Designing a nanobody against a bacterial thioredoxin

The target is a thioredoxin from Bacillota, a small protein that reduces disulfide bonds in other proteins. The site of interest spans the end of a helix, the loop after it and a nearby strand. The binder is a nanobody of 124 residues, with binding loops CDR1, CDR2 and CDR3. Nothing here was measured: all structures and outcomes are computed predictions.

Target sequence: MLKHIENTNEFLEATKGKKALVDFFAVWCGPCNALGPILEKIASEHEGIDIIKVDVDKAPEIAAKYGIQSIPTLILFEDGKAIDMRVGYLPEDSLLRFAKLK

Starting nanobody: QVQLQESGGGLVQAGESLRLSCAASGGTSSIKLMGWFRQAPGKEREFVASITVRFGGTYAMDFVKGRFTISRDNSKNTLYLQMNSLKPEDTAVYYCAATDTFGNILSEDNYDYWGQGTQVTVSS

Here is the predicted structure of the unmutated complex.
Amino acid sequence: MLKHIENTNEFLEATKGKKALVDFFAVWCGPCNALGPILEKIASEHEGIDIIKVDVDKAPEIAAKYGIQSIPTLILFEDGKAIDMRVGYLPEDSLLRFAKLK
Amino acid sequence: QVQLQESGGGLVQAGESLRLSCAASGGTSSIKLMGWFRQAPGKEREFVASITVRFGGTYAMDFVKGRFTISRDNSKNTLYLQMNSLKPEDTAVYYCAATDTFGNILSEDNYDYWGQGTQVTVSS
């Protein structure tokens, strides 16, 4: 499932699950826009992960919580805990490995 | 108990290079993020760069991009900072830091374990 999150309460609820992949992005960010279709594909092909999109312009407080100063930034959550982070674009194969889907 | 020990600091001329090392020992299996901070005389300690243990994702501040490279040897539990094209303003005590959590990676409060620091002095 893929969700857009705009506030801290939604973010906390969305990341409590067994596995979530968070993408910090902005609409003006070229590499972020290239990542979007890949995340949509992963959301459609994999049932064991939630894809959480956070627009840093709409939810700056969430981005500040993790010290996000470069986008895109990916954070992998497992069982409600952030367990890994990656700044920058990843092609699909690397993104699947980052998310522990292959 | 995680312990971190930096080495490789010293006195160099501007434009030269140094490689810092940080050996991690103790109960290191839970560490998820390692990084370097530095503290110049009379200044607050500031974030320099980080690398994640599992995926190896790196992040570095703009003031060192292109000059400093962070890396890690998983087999030796050793973190490195390759510092090229050193400038006098890079003069500082460099600290290795580690944590098992991801919060604000730029904040020293995010890091649970710290080395004692190694001095880098860059003369003009």

Numbering runs sequentially along each chain, without an antibody scheme. Initially, CDR2 lies against the target strand around Asp84 to Val87, while CDR3 reaches from that strand to Lys65 and Tyr66 in the helix and Gly67 and Gln69 in the loop. Each trial makes substitutions in the best nanobody so far, called the reference, and is compared with it.

Trial 1 makes Arg54Ser and Phe102Tyr. Arg54 in CDR2 forms a salt bridge with target Asp84, and Phe102 in CDR3 lies along target Ala82 to Met85. The pair is predicted to diminish binding sharply. No reliable pose emerges; losing the salt bridge is one possible cause.

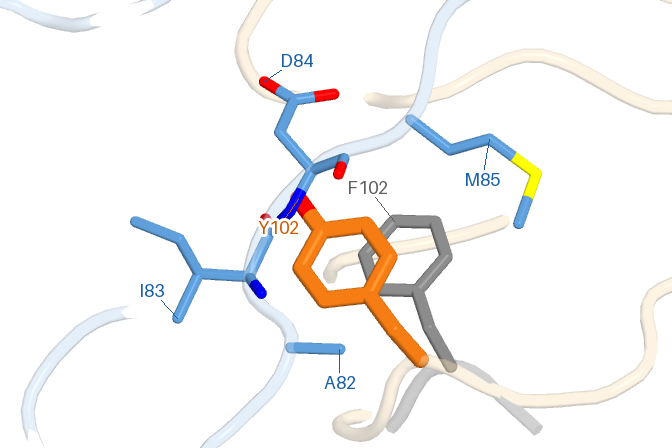
Phe102Tyr overlaid on the reference pose, with the old side chain gray, the new one orange and target Ala82 to Met85 blue. The close-ups each come from a single predicted structure, whose polar contacts are dashed; the text counts only contacts that most of the models share.

Trial 2 combines Phe55Gln, Ile105Pro and Leu106Arg. Phe55 rests against target Arg86, Leu90 and Phe98, Ile105 against Met85, and Leu106 against Gly67 and Gln69. The modelled interaction gets much weaker. The nanobody has no convincing placement, perhaps because hydrophobic packing is disturbed in both loops at once.

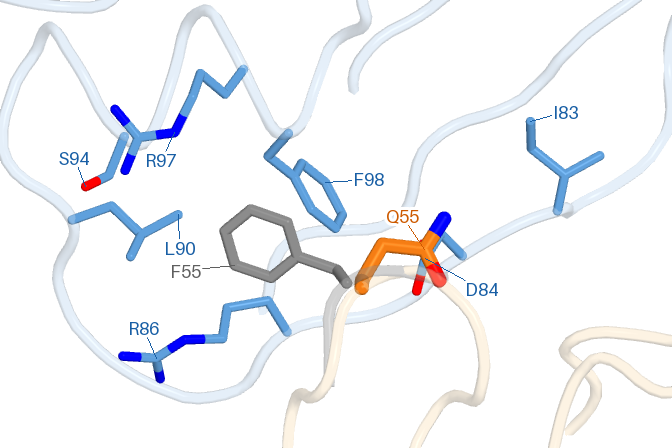
Phe55Gln overlaid on the reference pose, near target Arg86, Leu90 and Phe98.

Trial 3 makes Arg54Lys, Phe102Tyr and Gly103Leu. Arg54 pairs with target Asp84, Phe102 covers the strand, and Gly103 grazes target Lys65 and Tyr66. Predicted binding falls steeply. The pose is uncertain, but leucine may not fit where glycine allows a tight turn.

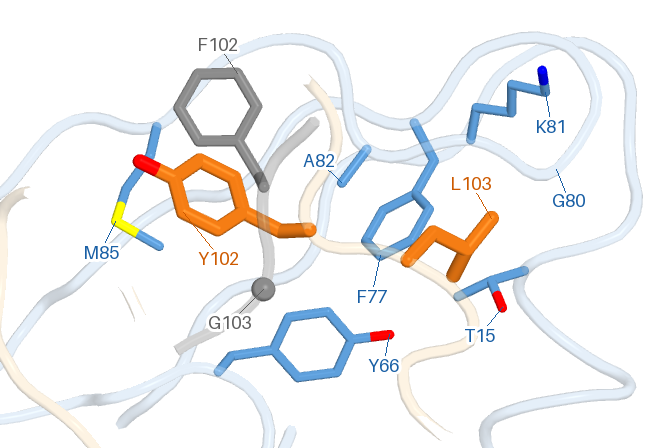
Phe102Tyr and Gly103Leu with target Tyr66, Phe77, Ala82 and Met85.

Trial 4 pairs Arg54Lys with Gly103Pro, again altering the partner of target Asp84 and the glycine beside the helix. The modelled interaction weakens greatly, leaving no dependable pose. Lysine keeps the charge but not arginine's hydrogen-bonding geometry, and proline restricts the backbone, so either could be responsible.

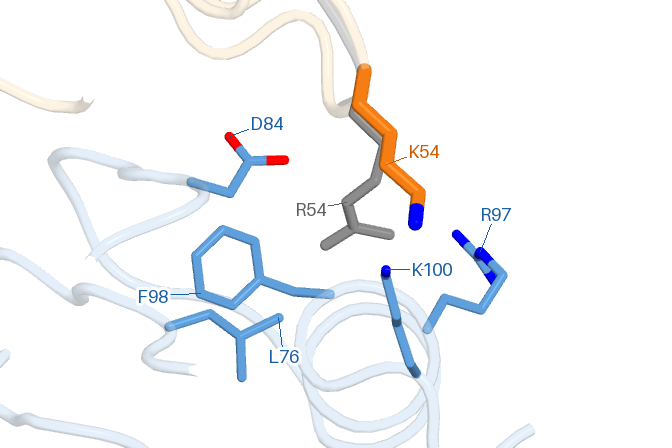
Arg54Lys overlaid on the reference pose, near target Asp84, Phe98 and Lys100.

Trial 5 makes Thr52Ile and Asn104Tyr. Thr52 hydrogen-bonds to target Asp84 and touches Met85, while Asn104 makes a backbone hydrogen bond with target Lys65 and touches Tyr66. The substitutions are predicted to diminish binding greatly. New contacts cannot be assigned, though the larger side chains may crowd the interface.

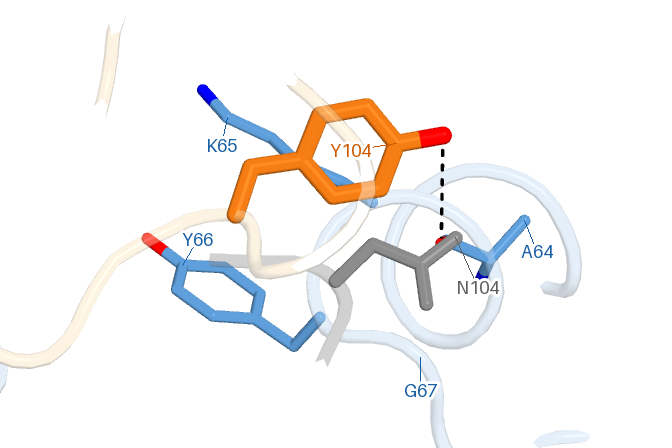
Asn104Tyr beside target Ala64, Lys65, Tyr66 and Gly67.

Trial 6 makes Leu33Arg and Phe102Tyr. Leu33 in CDR1 has no consistent target contact, and Phe102 lies along target Ala82 to Met85. The pair is predicted to boost binding, and this design becomes the reference.

Arg33 now hydrogen-bonds to the backbone of target Tyr66. Tyr102 keeps the strand packing and adds a backbone-to-backbone hydrogen bond with target Ala82. The pose also shifts. Binder Phe55 gains contact with target Met85, binder Tyr59 meets Ala64, and binder Arg54 approaches the like-charged Arg86. Meanwhile binder Lys32 loses its packing against target Ile83, and binder Thr52 and Arg54 lose their hydrogen bonds to Asp84 and Phe98, respectively. Since Phe102Tyr also appears in trials 1 and 3, any benefit from it seems to depend on the accompanying changes. Here, arginine's long reach may anchor the new pose.

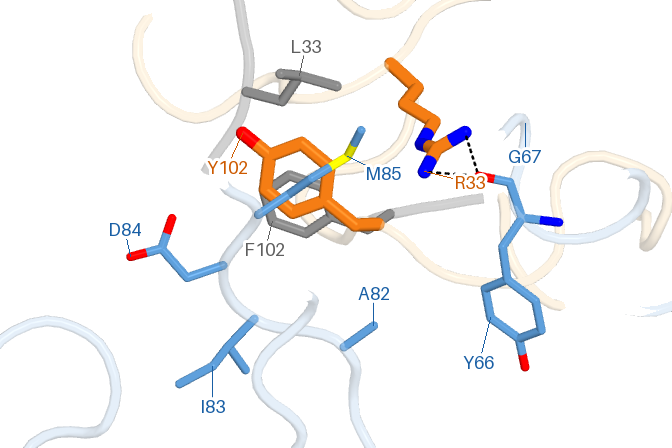
Leu33Arg and Phe102Tyr with target Tyr66, Gly67 and Ala82 to Met85.

Trial 7 makes Arg54His and Phe55Asp. Arg54 lies against target Arg86, and Phe55 against target Met85. The modelled interaction gets weaker. Neither new residue holds a contact, suggesting that any relief of charge repulsion fails to repay the lost packing.

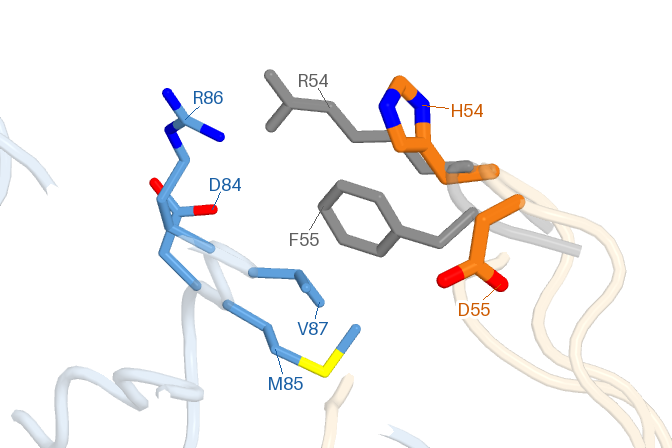
Arg54His and Phe55Asp beside target Asp84 to Val87.

Trial 8 makes Thr101Ile and Tyr102Met. Thr101 only brushes target Ala82, whereas Tyr102 bonds to its backbone and covers the strand through Met85. Predicted binding drops sharply, with no trustworthy pose. Flexible methionine may be a poor replacement for a flat ring, although the isoleucine could also contribute.

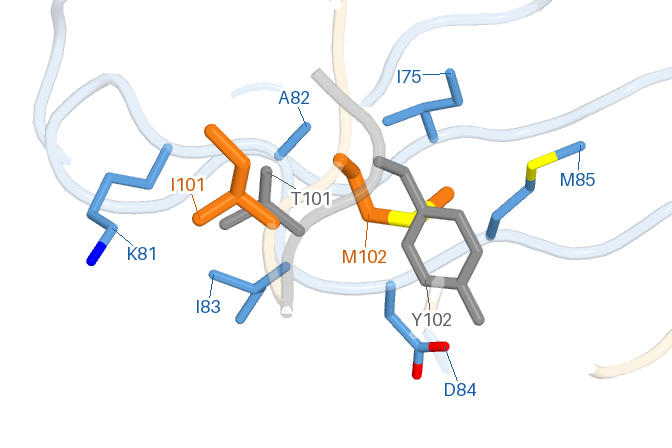
Thr101Ile and Tyr102Met overlaid on the reference pose, near target Ile75 and Lys81 to Met85.

Trial 9 makes Phe55Tyr and Thr99Ser. Phe55 touches target Met85, and Thr99 in CDR3 has no regular target partner. The modelled interaction gets stronger, and both substitutions are carried forward. Tyr55 hydrogen-bonds to the backbone of target Met85 and Val87 and packs along Met85 to Val87, while Ser99 stays out of contact. The added hydroxyl is the likelier cause, since it can both donate and accept hydrogen bonds at an exposed strand edge, but it is not tested alone.

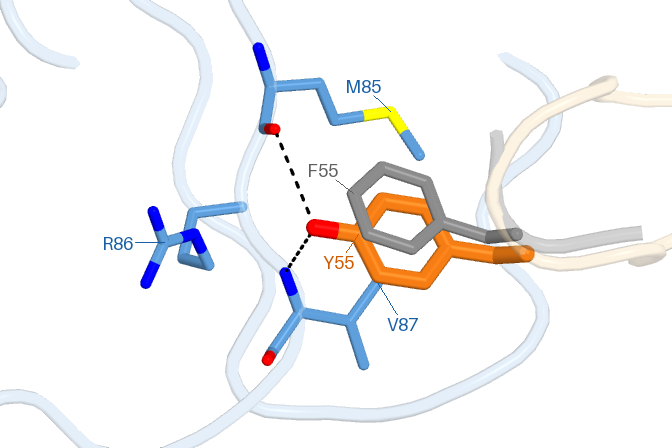
Phe55Tyr beside target Met85, Arg86 and Val87.

Trial 10 makes Tyr55Phe and Ile105Phe. Tyr55 bonds to the strand as just described, and Ile105 now shares a backbone hydrogen bond with target Lys65. The pair is predicted to diminish binding severely, and the pose becomes unreliable. This fits a role for the hydroxyl, although a bulky ring at position 105 may do its own harm.

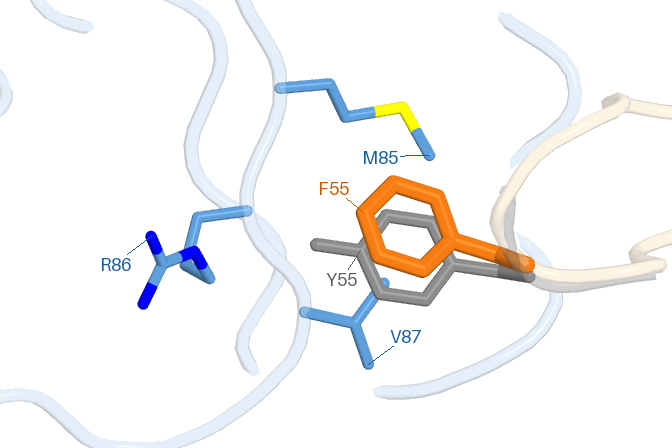
Tyr55Phe overlaid on the reference pose, beside target Met85 to Val87.

Trial 11 combines Tyr59Ser, Leu106Tyr and Asn110Glu. Tyr59 touches target Ala64, Leu106 touches target Lys65, and Asn110 makes no lasting contact. The set is predicted to boost binding and joins the reference. Ser59 hydrogen-bonds to target Gln69, Tyr106 covers both Ala64 and Lys65, and Glu110 remains without a partner. Plausibly, a small polar residue suits the target loop while the new ring takes over packing against the helix.

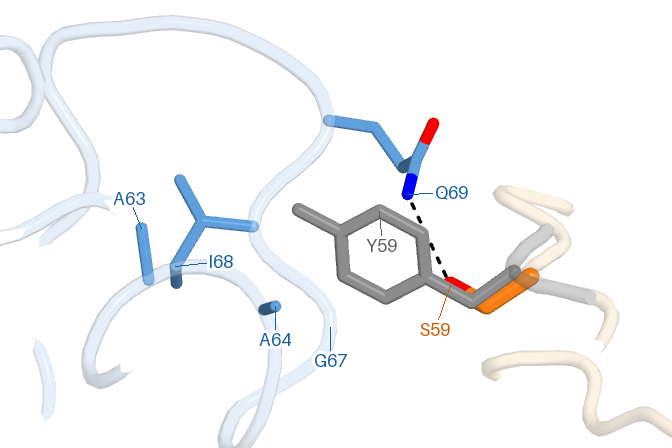
Tyr59Ser with target Ala64, Gly67, Ile68 and Gln69.

Trial 12 makes Arg33Trp and Tyr55Trp. Both old side chains hydrogen-bond to target backbone, Arg33 at Tyr66 and Tyr55 at Met85 and Val87. The modelled interaction becomes far weaker, without a settled pose. Tryptophan probably cannot reproduce either arginine's reach or the bonding of the tyrosine hydroxyl.

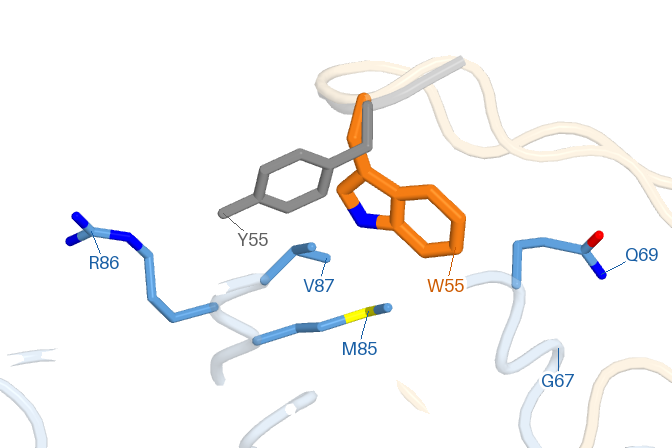
Tyr55Trp overlaid on the reference pose, near target Gln69 and Met85 to Val87.

Trial 13 makes Thr58Ile and Asn104Ser. The backbone of Thr58 hydrogen-bonds to target Gln69, and Asn104 rests against target Lys65. The pair is predicted to diminish binding. Ile58 and Ser104 keep these same contacts, so the contacts do not explain the loss.

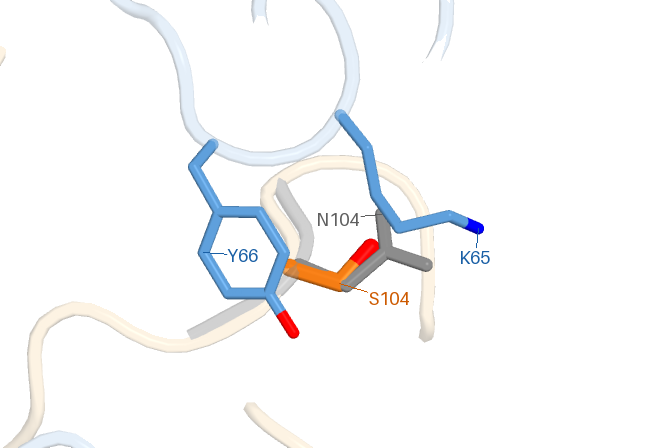
Asn104Ser beside target Lys65 and Tyr66.

Trial 14 makes Tyr102Trp and Asn104Thr. Tyr102 bonds to the backbone of target Ala82 and covers Ile83 to Met85, while Asn104 touches target Lys65. The modelled interaction gets much weaker. Trp102 still lies along the strand but lacks the backbone bond, and Thr104 touches target Lys65 and Tyr66. The larger ring may push the two backbones out of alignment, a cost that extra packing would not necessarily offset.

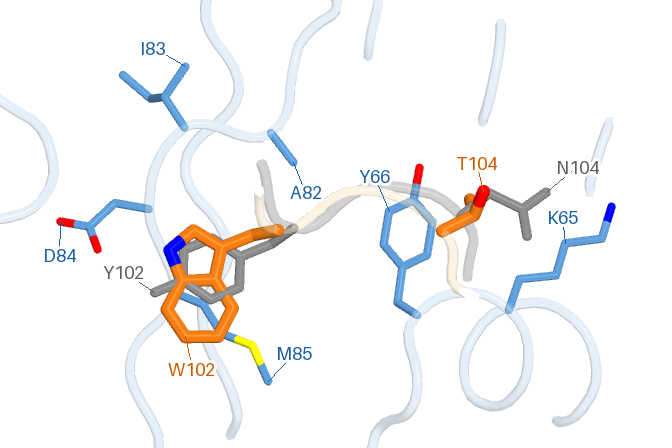
Tyr102Trp and Asn104Thr with target Lys65, Tyr66 and Ala82 to Met85.

Trial 15 makes Arg33Asn and Tyr102Arg, replacing the residues bonded to target Tyr66 and Ala82. Predicted binding is greatly diminished, and no clear pose is found. Asparagine may be too short to reach the target backbone, and arginine may fit the strand less well than a ring.

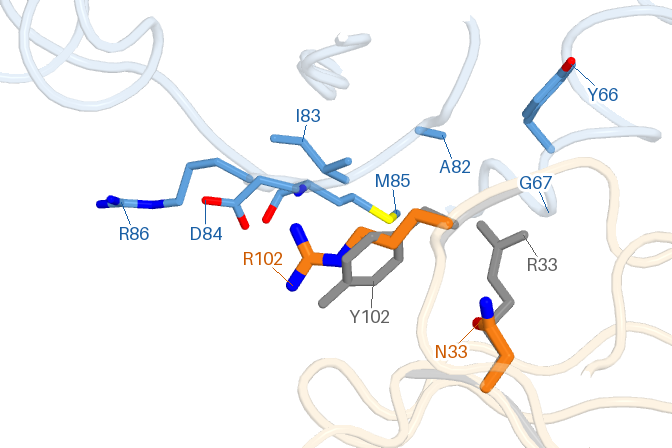
Arg33Asn and Tyr102Arg overlaid on the reference pose, near target Tyr66 and Ala82 to Arg86.

Trial 16 combines Arg33Gly, Tyr55Trp and Asn104Leu. The old residues engage target Tyr66, Met85 to Val87, and Lys65, respectively. The modelled interaction weakens drastically. The new contacts are uncertain, but as in trial 12, removing both side chains that bond to target backbone is a likely cause.

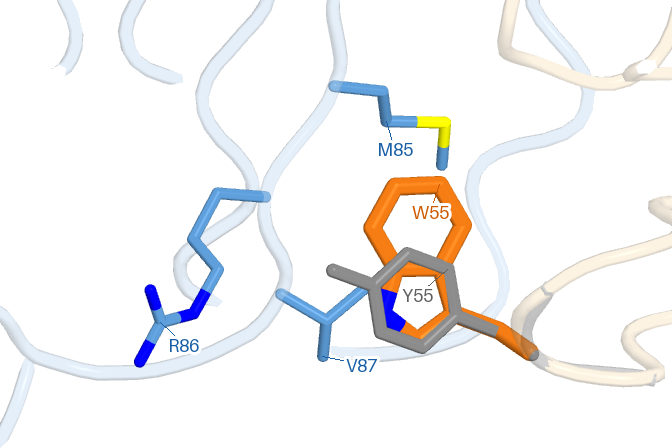
Tyr55Trp overlaid on the reference pose, beside target Met85, Arg86 and Val87.

Trial 17 makes Lys32Arg and Tyr102Lys. Lys32 only skims target Ile83, while Tyr102 bonds to Ala82 and covers Ile83 to Met85. The pair is predicted to diminish binding sharply, and the nanobody cannot be placed reliably. Although target Asp84 is close, a positive charge at position 102 seems a poor exchange for aromatic packing.

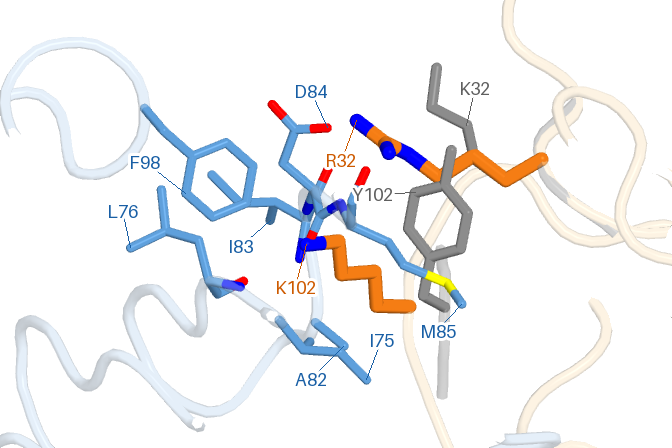
Lys32Arg and Tyr102Lys overlaid on the reference pose, near target Ile75 and Ala82 to Met85.

Trial 18 makes Thr58Asn and Tyr102Phe. Thr58 bonds through its backbone to target Gln69, as Tyr102 does to target Ala82. The modelled interaction gets far weaker, with no dependable pose. Both bonds could in principle survive these substitutions, so the contacts offer no clear explanation. The tyrosine hydroxyl or threonine's influence on loop shape may matter.

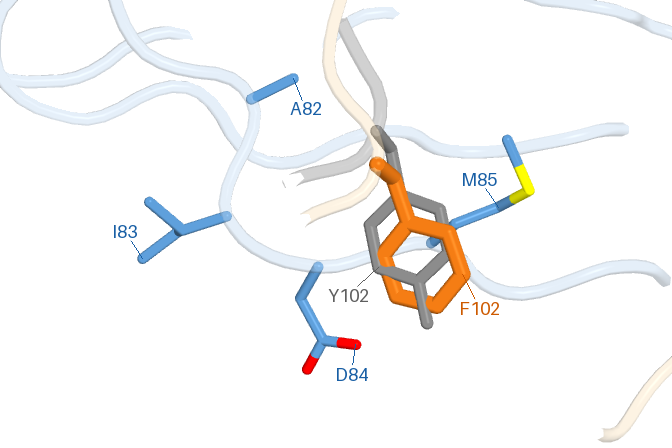
Tyr102Phe beside target Ala82, Ile83, Asp84 and Met85.

The best design overall comes from trial 11. It carries Leu33Arg, Phe55Tyr, Tyr59Ser, Thr99Ser, Phe102Tyr, Leu106Tyr and Asn110Glu. It is predicted to bind far better than the starting nanobody, and its interface is modelled with confidence.

Final nanobody: QVQLQESGGGLVQAGESLRLSCAASGGTSSIKRMGWFRQAPGKEREFVASITVRYGGTSAMDFVKGRFTISRDNSKNTLYLQMNSLKPEDTAVYYCAASDTYGNIYSEDEYDYWGQGTQVTVSS

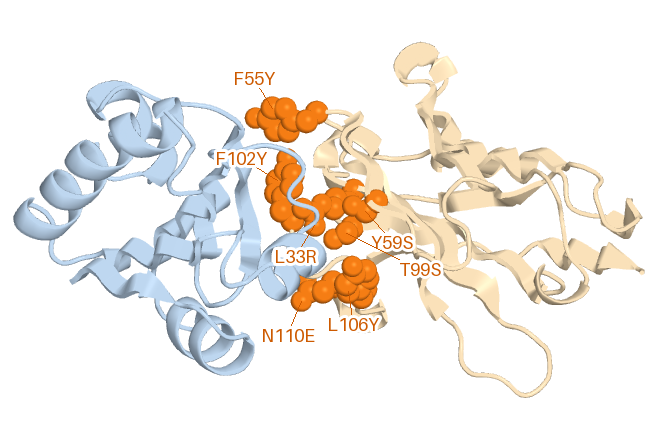
The whole final complex, with the target pale blue, the binder pale orange and the side chains that differ from the start as orange spheres.

The predictions favor a binder that hydrogen-bonds to this target's exposed backbone and lays aromatic rings beside those bonds. On the strand, they favor tyrosine at binder position 55, bonding to target Met85 and Val87, and tyrosine at 102, covering Ile83 to Met85 while its backbone pairs with Ala82. At the helix, they favor a long donor, binder Arg33, reaching the backbone of target Tyr66. Binder Asn104 and Tyr106 supply packing around target Lys65, and the backbone of binder Ile105 bonds to it. At target Gln69, the favored partners are the backbone of binder Thr58 and a small polar residue, Ser59.

Because every trial changes several residues, these preferences are inferences from combinations. With that limit, the predictions argue against tryptophan at binder positions 33, 55 or 102, flexible or charged replacements for the rings at 55 and 102, and bulky or rigid replacements for Gly103. Every variant that replaces binder Arg54 or Asn104 also fares worse, so both are best kept, even though Arg54 is not among the final design's main contacts.